The target is a putative pre-16S rRNA nuclease.

Target sequence: MRVLALDYGSARCGCAISDRSGTLATPLSAIERAPTRRGLAALARLVEAESAERVVVGLPLTLEGGEGEQAAQTREFAEALRRRVRVPVEFHDERLTTRQAERTGRESGSSADPDSIAAAHLLESYLAVQLGGGQG

Starting binder sequence: QRPRRRLSPAEIAYYRSRLDYYRRRLERGEFRGYPLDYVRRAIAALQAIVDHPNEDAAEALRLYRDLLLYLARRARQ

All structures and effects described here come from computational prediction rather than measurement, and real binding may differ.

## Step 1: Tyr15→Glu

Swapping Tyr15→Glu in the binder's first helix made predicted affinity fall sharply. The tyrosine had only grazed target Ala25 and Thr26, yet the variant could not be placed reliably. So light a contact does not explain the loss, and the starting design remained the incumbent.

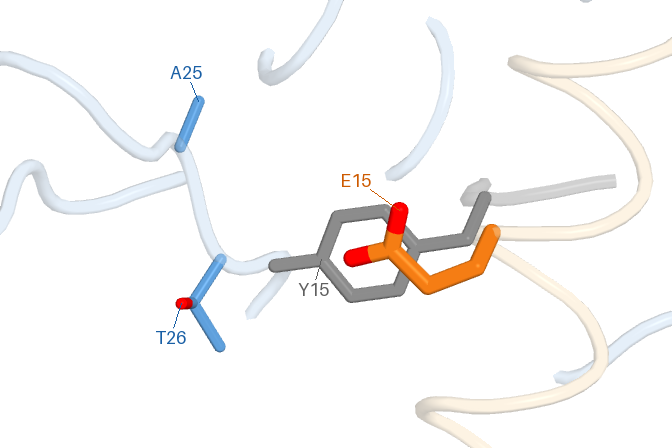
Tyr15→Glu beside target Ala25 and Thr26, with the old side chain gray, the new one orange and target residues blue. Each close-up shows one of several predicted models, with close polar atoms joined by dashes; a bond that most other predictions lack is treated as absent in the text.

## Step 2: Ser17→Glu and Phe31→Tyr

Ser17→Glu with Phe31→Tyr gave a much poorer predicted binder. Ser17, in the first helix, had hydrogen-bonded to target His121, while Phe31 lay in a loop without lasting target contact. No dependable complex emerged, and both swaps were dropped.

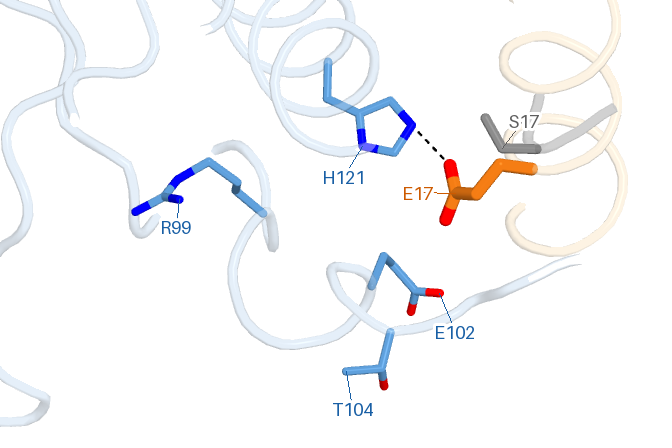
Ser17→Glu with target Arg99, Glu102, Thr104 and His121.

## Step 3: Tyr14→Asp

The predicted effect of Tyr14→Asp was strongly negative. From the first helix, the tyrosine had rested against target Ala25, Pro27, Ala120 and His121 and hydrogen-bonded to Glu124. The variant had no convincing binding position and was discarded. A short, charged aspartate probably could not cover this largely nonpolar patch, and may have been repelled by the target's glutamate.

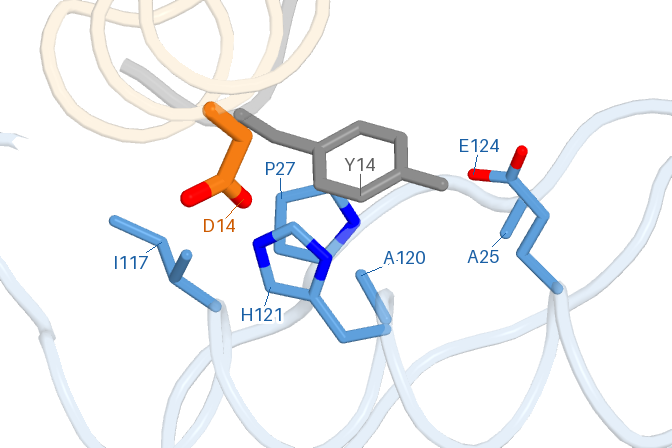
Tyr14→Asp, overlaid on the earlier pose, with target Ala25, Pro27, Ile117, Ala120, His121 and Glu124.

## Step 4: Tyr14→Phe and Leu68→Lys

With Tyr14→Phe and Leu68→Lys, predicted affinity rose greatly. Phenylalanine kept the ring's packing on target Ala25, Pro27, Ala120 and His121 but gave up the hydrogen bond to Glu124. In the binder's third helix, Leu68 had simply leaned on target Thr23. Lysine preserved that contact, hydrogen-bonded to the Thr23 backbone and formed a salt bridge with target Glu124. Binder Tyr15 also gained a hydrogen bond to the backbone of target Ala25.

The swaps may have been complementary, with the target's glutamate exchanging a hydroxyl partner for a charged one, but neither was tested alone. This design became the incumbent.

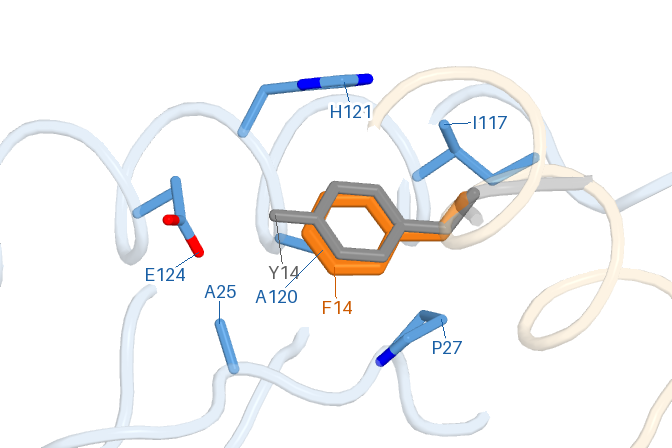
Tyr14→Phe with target Ala25, Pro27, Ile117, Ala120, His121 and Glu124.

## Step 5: Phe31→Tyr and Leu61→Lys

Combining Phe31→Tyr with Leu61→Lys had a negative predicted effect. The loop residue still had no steady target contact, and Lys61, in the third helix, touched target Leu24 as the leucine had. Binder Arg18 and Leu69 gained packing on target His121 and Leu131, respectively, but binder Tyr15 and Lys68 lost their hydrogen bonds to the target backbone. Those losses may have outweighed the gains, and the incumbent stayed.

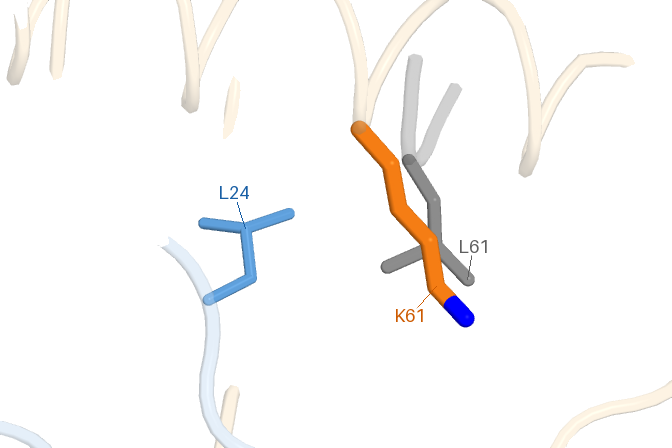
Leu61→Lys beside target Leu24.

## Step 6: Tyr21→Pro and Arg28→Glu

Predicted affinity fell steeply after the first-helix swaps Tyr21→Pro and Arg28→Glu. Tyr21 had brushed target Thr104, Gln135 and Gly136, whereas Arg28 had no regular partner on the target. The variant found no reliable placement and was set aside. Proline lacks the backbone hydrogen that helices rely on and may have distorted this one, although the charge reversal could also have contributed.

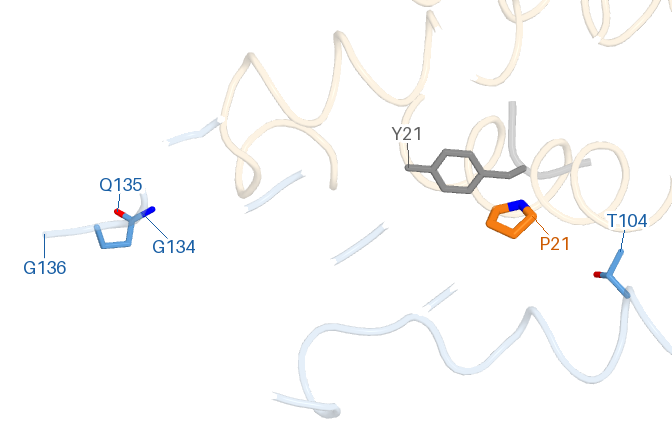
Tyr21→Pro with target Thr104, Gly134, Gln135 and Gly136.

## Step 7: Ala72→Glu

Ala72→Glu, in the third helix, produced a poorer predicted binder. Alanine had nestled against target Leu131. Glutamate lost that contact and brought its negative charge close to target Glu124, while binder Leu69 lost its packing on target Thr23. Repulsion and looser packing were the likely costs, and the alanine was retained.

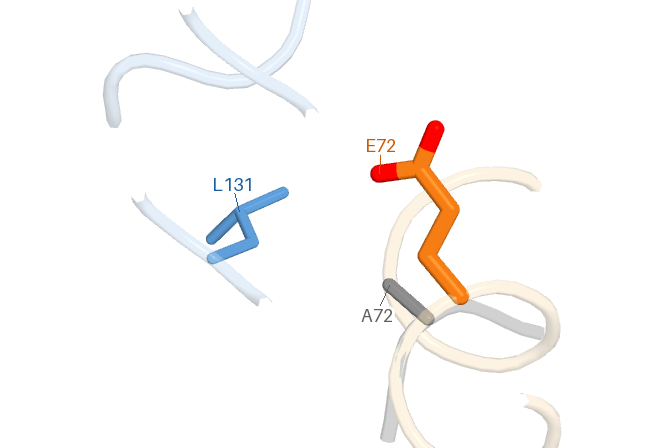
Ala72→Glu beside target Leu131.

## Step 8: Phe14→Ala and Lys68→Asn

The pair Phe14→Ala and Lys68→Asn had a large negative predicted effect and was not kept. No credible complex was obtained. Alanine removed the ring that had covered the patch around target Pro27 and Ala120, and asparagine, shorter and neutral, could not replace the salt bridge to target Glu124. Either loss could have been responsible.

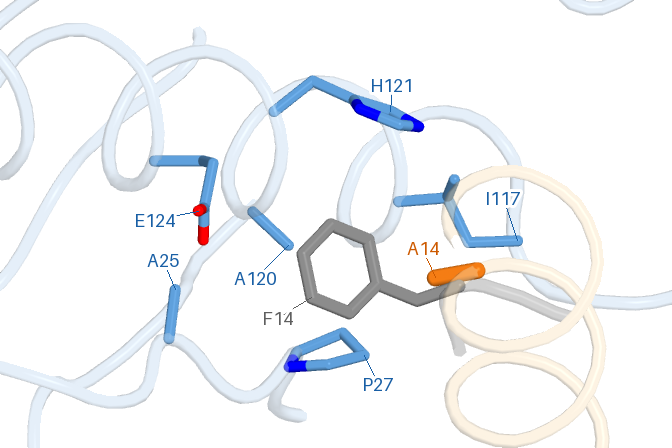
Phe14→Ala, overlaid on the earlier pose, with target Ala25, Pro27, Ile117, Ala120, His121 and Glu124.

## Step 9: Ala13→Glu

Ala13→Glu, in the first helix, made predicted affinity rise. Alanine had scarcely reached target Ser110 and Ile117. The longer glutamate packed against target Ser111 and Ile117 and hydrogen-bonded to Ser111 and the backbone of Ala112. Its carboxylate apparently suited the donors in this target loop well enough to offset the lost contact between binder Ala10 and target Pro27. The variant became the incumbent.

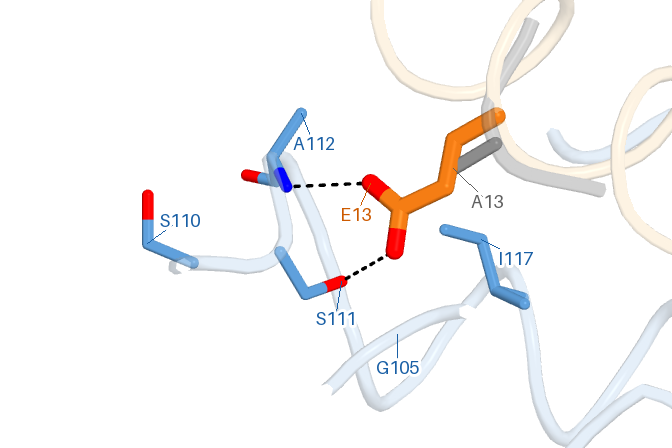
Ala13→Glu with target Gly105, Ser110, Ser111, Ala112 and Ile117.

## Step 10: Ser17→Glu and Leu61→Lys

Ser17→Glu together with Leu61→Lys yielded a far poorer predicted binder. The serine had bonded to target His121 and the leucine had packed on target Leu24. With both helices altered and no trustworthy pose, the loss could not be assigned to either swap, and neither was kept.

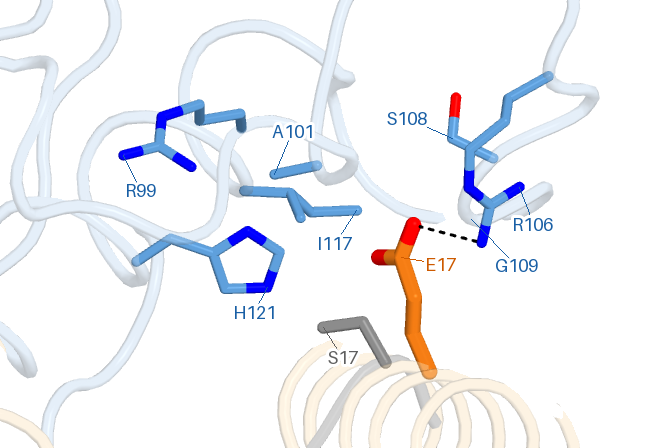
Ser17→Glu with target Arg99, Ala101, Arg106, Ser108, Gly109, Ile117 and His121.

## Step 11: Ser17→Glu and Phe31→Tyr

On the current incumbent, Ser17→Glu and Phe31→Tyr caused a large fall in predicted affinity. Glu17 kept the hydrogen bond to target His121, and Tyr31 made no lasting contact. Binder Ala10 regained target Pro27, while binder Arg18 and Tyr22 formed hydrogen bonds to target Thr98 and the Gly136 backbone, respectively.

However, binder Glu13 lost its hold on target Ser111 and Ala112. Glutamates one helical turn apart may have repelled each other, but that would not explain step 2, where position 13 was alanine. The incumbent was unchanged.

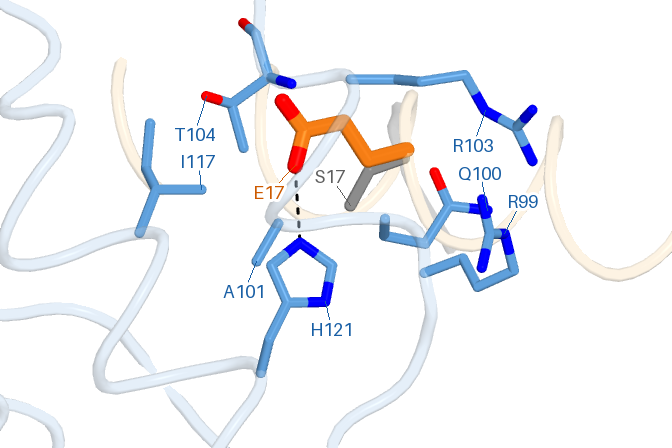
Ser17→Glu with target Arg99, Gln100, Ala101, Arg103, Thr104, Ile117 and His121.

## Step 12: Ser8→Thr

For Ser8→Thr, the predicted effect was strongly negative. Neither residue made steady target contact from this loop position, although nearby binder Ala10 lost its packing on target Ile117. The branched threonine may have shifted the start of the first helix, but the contacts hardly explain so large a fall. Serine stayed.

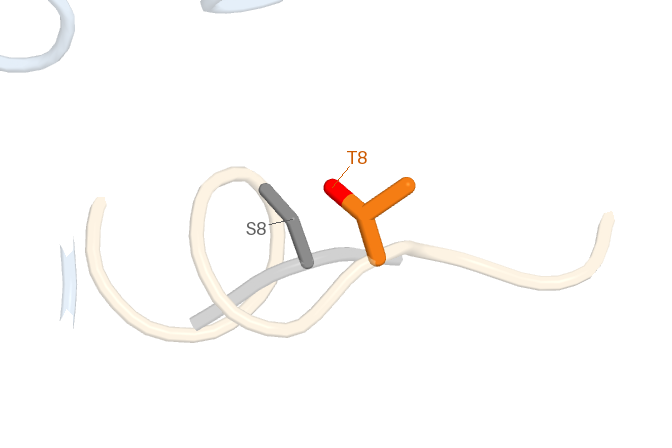
Ser8→Thr, with no target residue near enough to be drawn.

## Step 13: Glu59→Ala and Leu61→Lys

Glu59→Ala and Leu61→Lys, both in the third helix, made a much poorer predicted binder. Glu59 had no consistent target contact, whereas Leu61 had lain against target Leu24. The variant lacked a dependable pose and was dropped. Charge at that nonpolar contact was a plausible, though unisolated, cause.

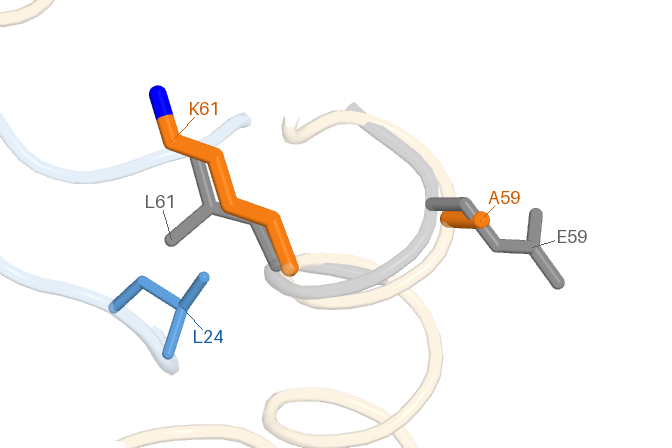
Leu61→Lys and Glu59→Ala, overlaid on the earlier pose, with target Leu24.

## Step 14: Leu61→Tyr and Tyr64→Arg

Predicted affinity fell heavily with Leu61→Tyr and Tyr64→Arg. Both original third-helix residues had packed on target Leu24, and the variant could not be positioned with any certainty. A bulkier ring beside a charged arginine probably made a worse nest for the target's leucine. Neither swap was carried forward.

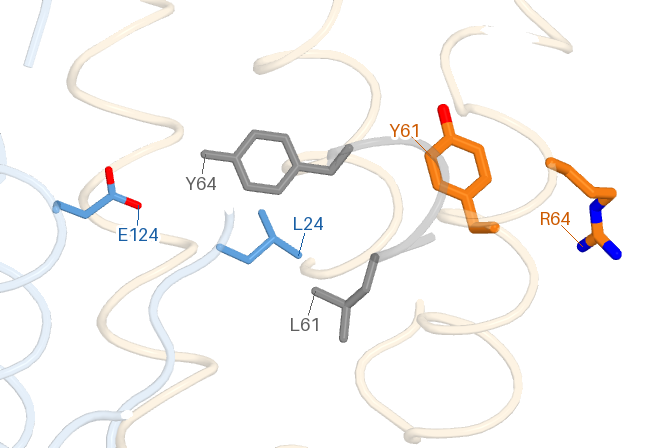
Leu61→Tyr and Tyr64→Arg, overlaid on the earlier pose, with target Leu24 and Glu124.

## Step 15: Ser17→Glu and Ala60→Phe

Pairing Ser17→Glu with Ala60→Phe had a severely negative predicted effect. Ser17 had bonded to target His121, while Ala60, in the third helix, had no stable target contact. No reliable complex resulted, and the incumbent stood. Every design containing Glu17 had fared badly, which cast suspicion on it, although it never appeared alone.

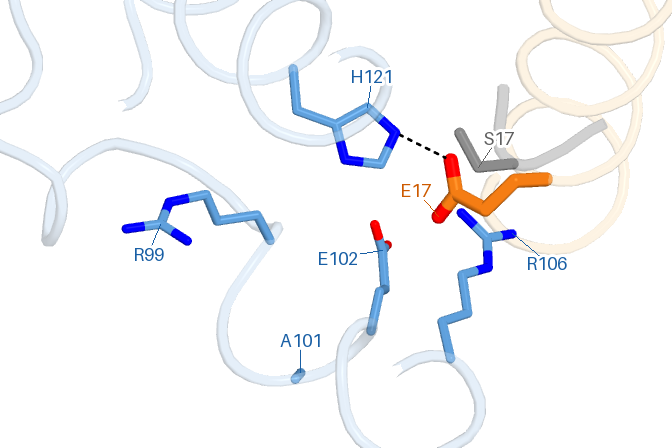
Ser17→Glu with target Arg99, Ala101, Glu102, Arg106 and His121.

## Step 16: Leu61→Lys

Leu61→Lys by itself made predicted affinity fall sharply. The leucine had packed on target Leu24, and the variant had no convincing placement. This swap was therefore sufficient to do harm. Lysine could still touch the target's leucine, as step 5 showed, but its charged tip probably suited the site less well than a wholly nonpolar side chain. Leucine was retained.

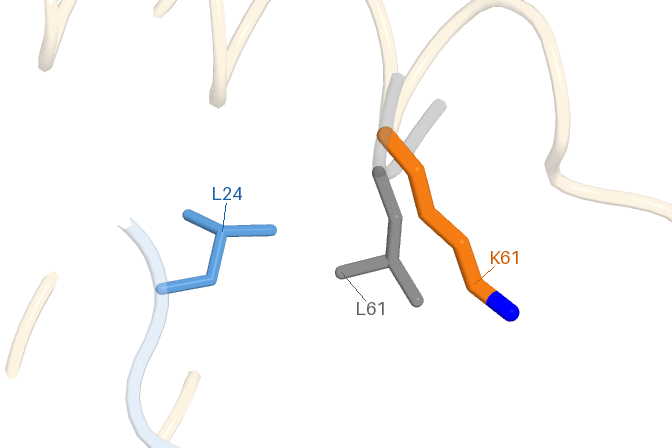
Leu61→Lys, overlaid on the earlier pose, with target Leu24.

## The resulting design

The best design was the incumbent from step 9, carrying Ala13→Glu, Tyr14→Phe and Leu68→Lys. It was a far better predicted binder than the starting design, and its interface was modelled with confidence.

Final binder sequence: QRPRRRLSPAEIEFYRSRLDYYRRRLERGEFRGYPLDYVRRAIAALQAIVDHPNEDAAEALRLYRDLKLYLARRARQ

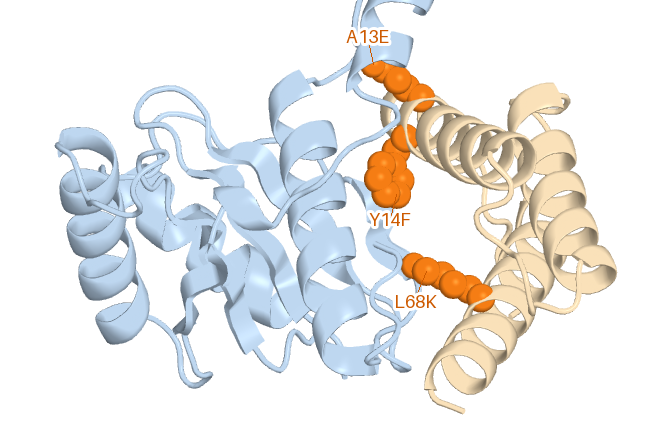
The final complex, with the target pale blue, the binder pale orange and side chains that differ from the start shown as orange spheres.

## What the target favors

The predictions favored a binder that gripped with its first and third helices. In the first, they favored an aromatic ring at position 14 over target Ala25, Pro27, Ala120 and His121, and glutamate at 13 to reach the target's Ser111–Ala112 loop. Binder Tyr15, Ser17 and Arg18 added polar links to target Ala25, His121 and Glu124, respectively.

In the third helix, the favored arrangement placed Leu61 and Tyr64 against target Leu24 and a small alanine at 72 against target Leu131. Lysine at 68, introduced together with Phe14, linked target Thr23 and Glu124.

The predictions disfavored acidic residues at binder positions 14, 15 and 72, lysine at 61, and even the conservative threonine at 8. Glutamate at 17 and proline at 21 also looked best avoided, though both were tested only alongside other swaps.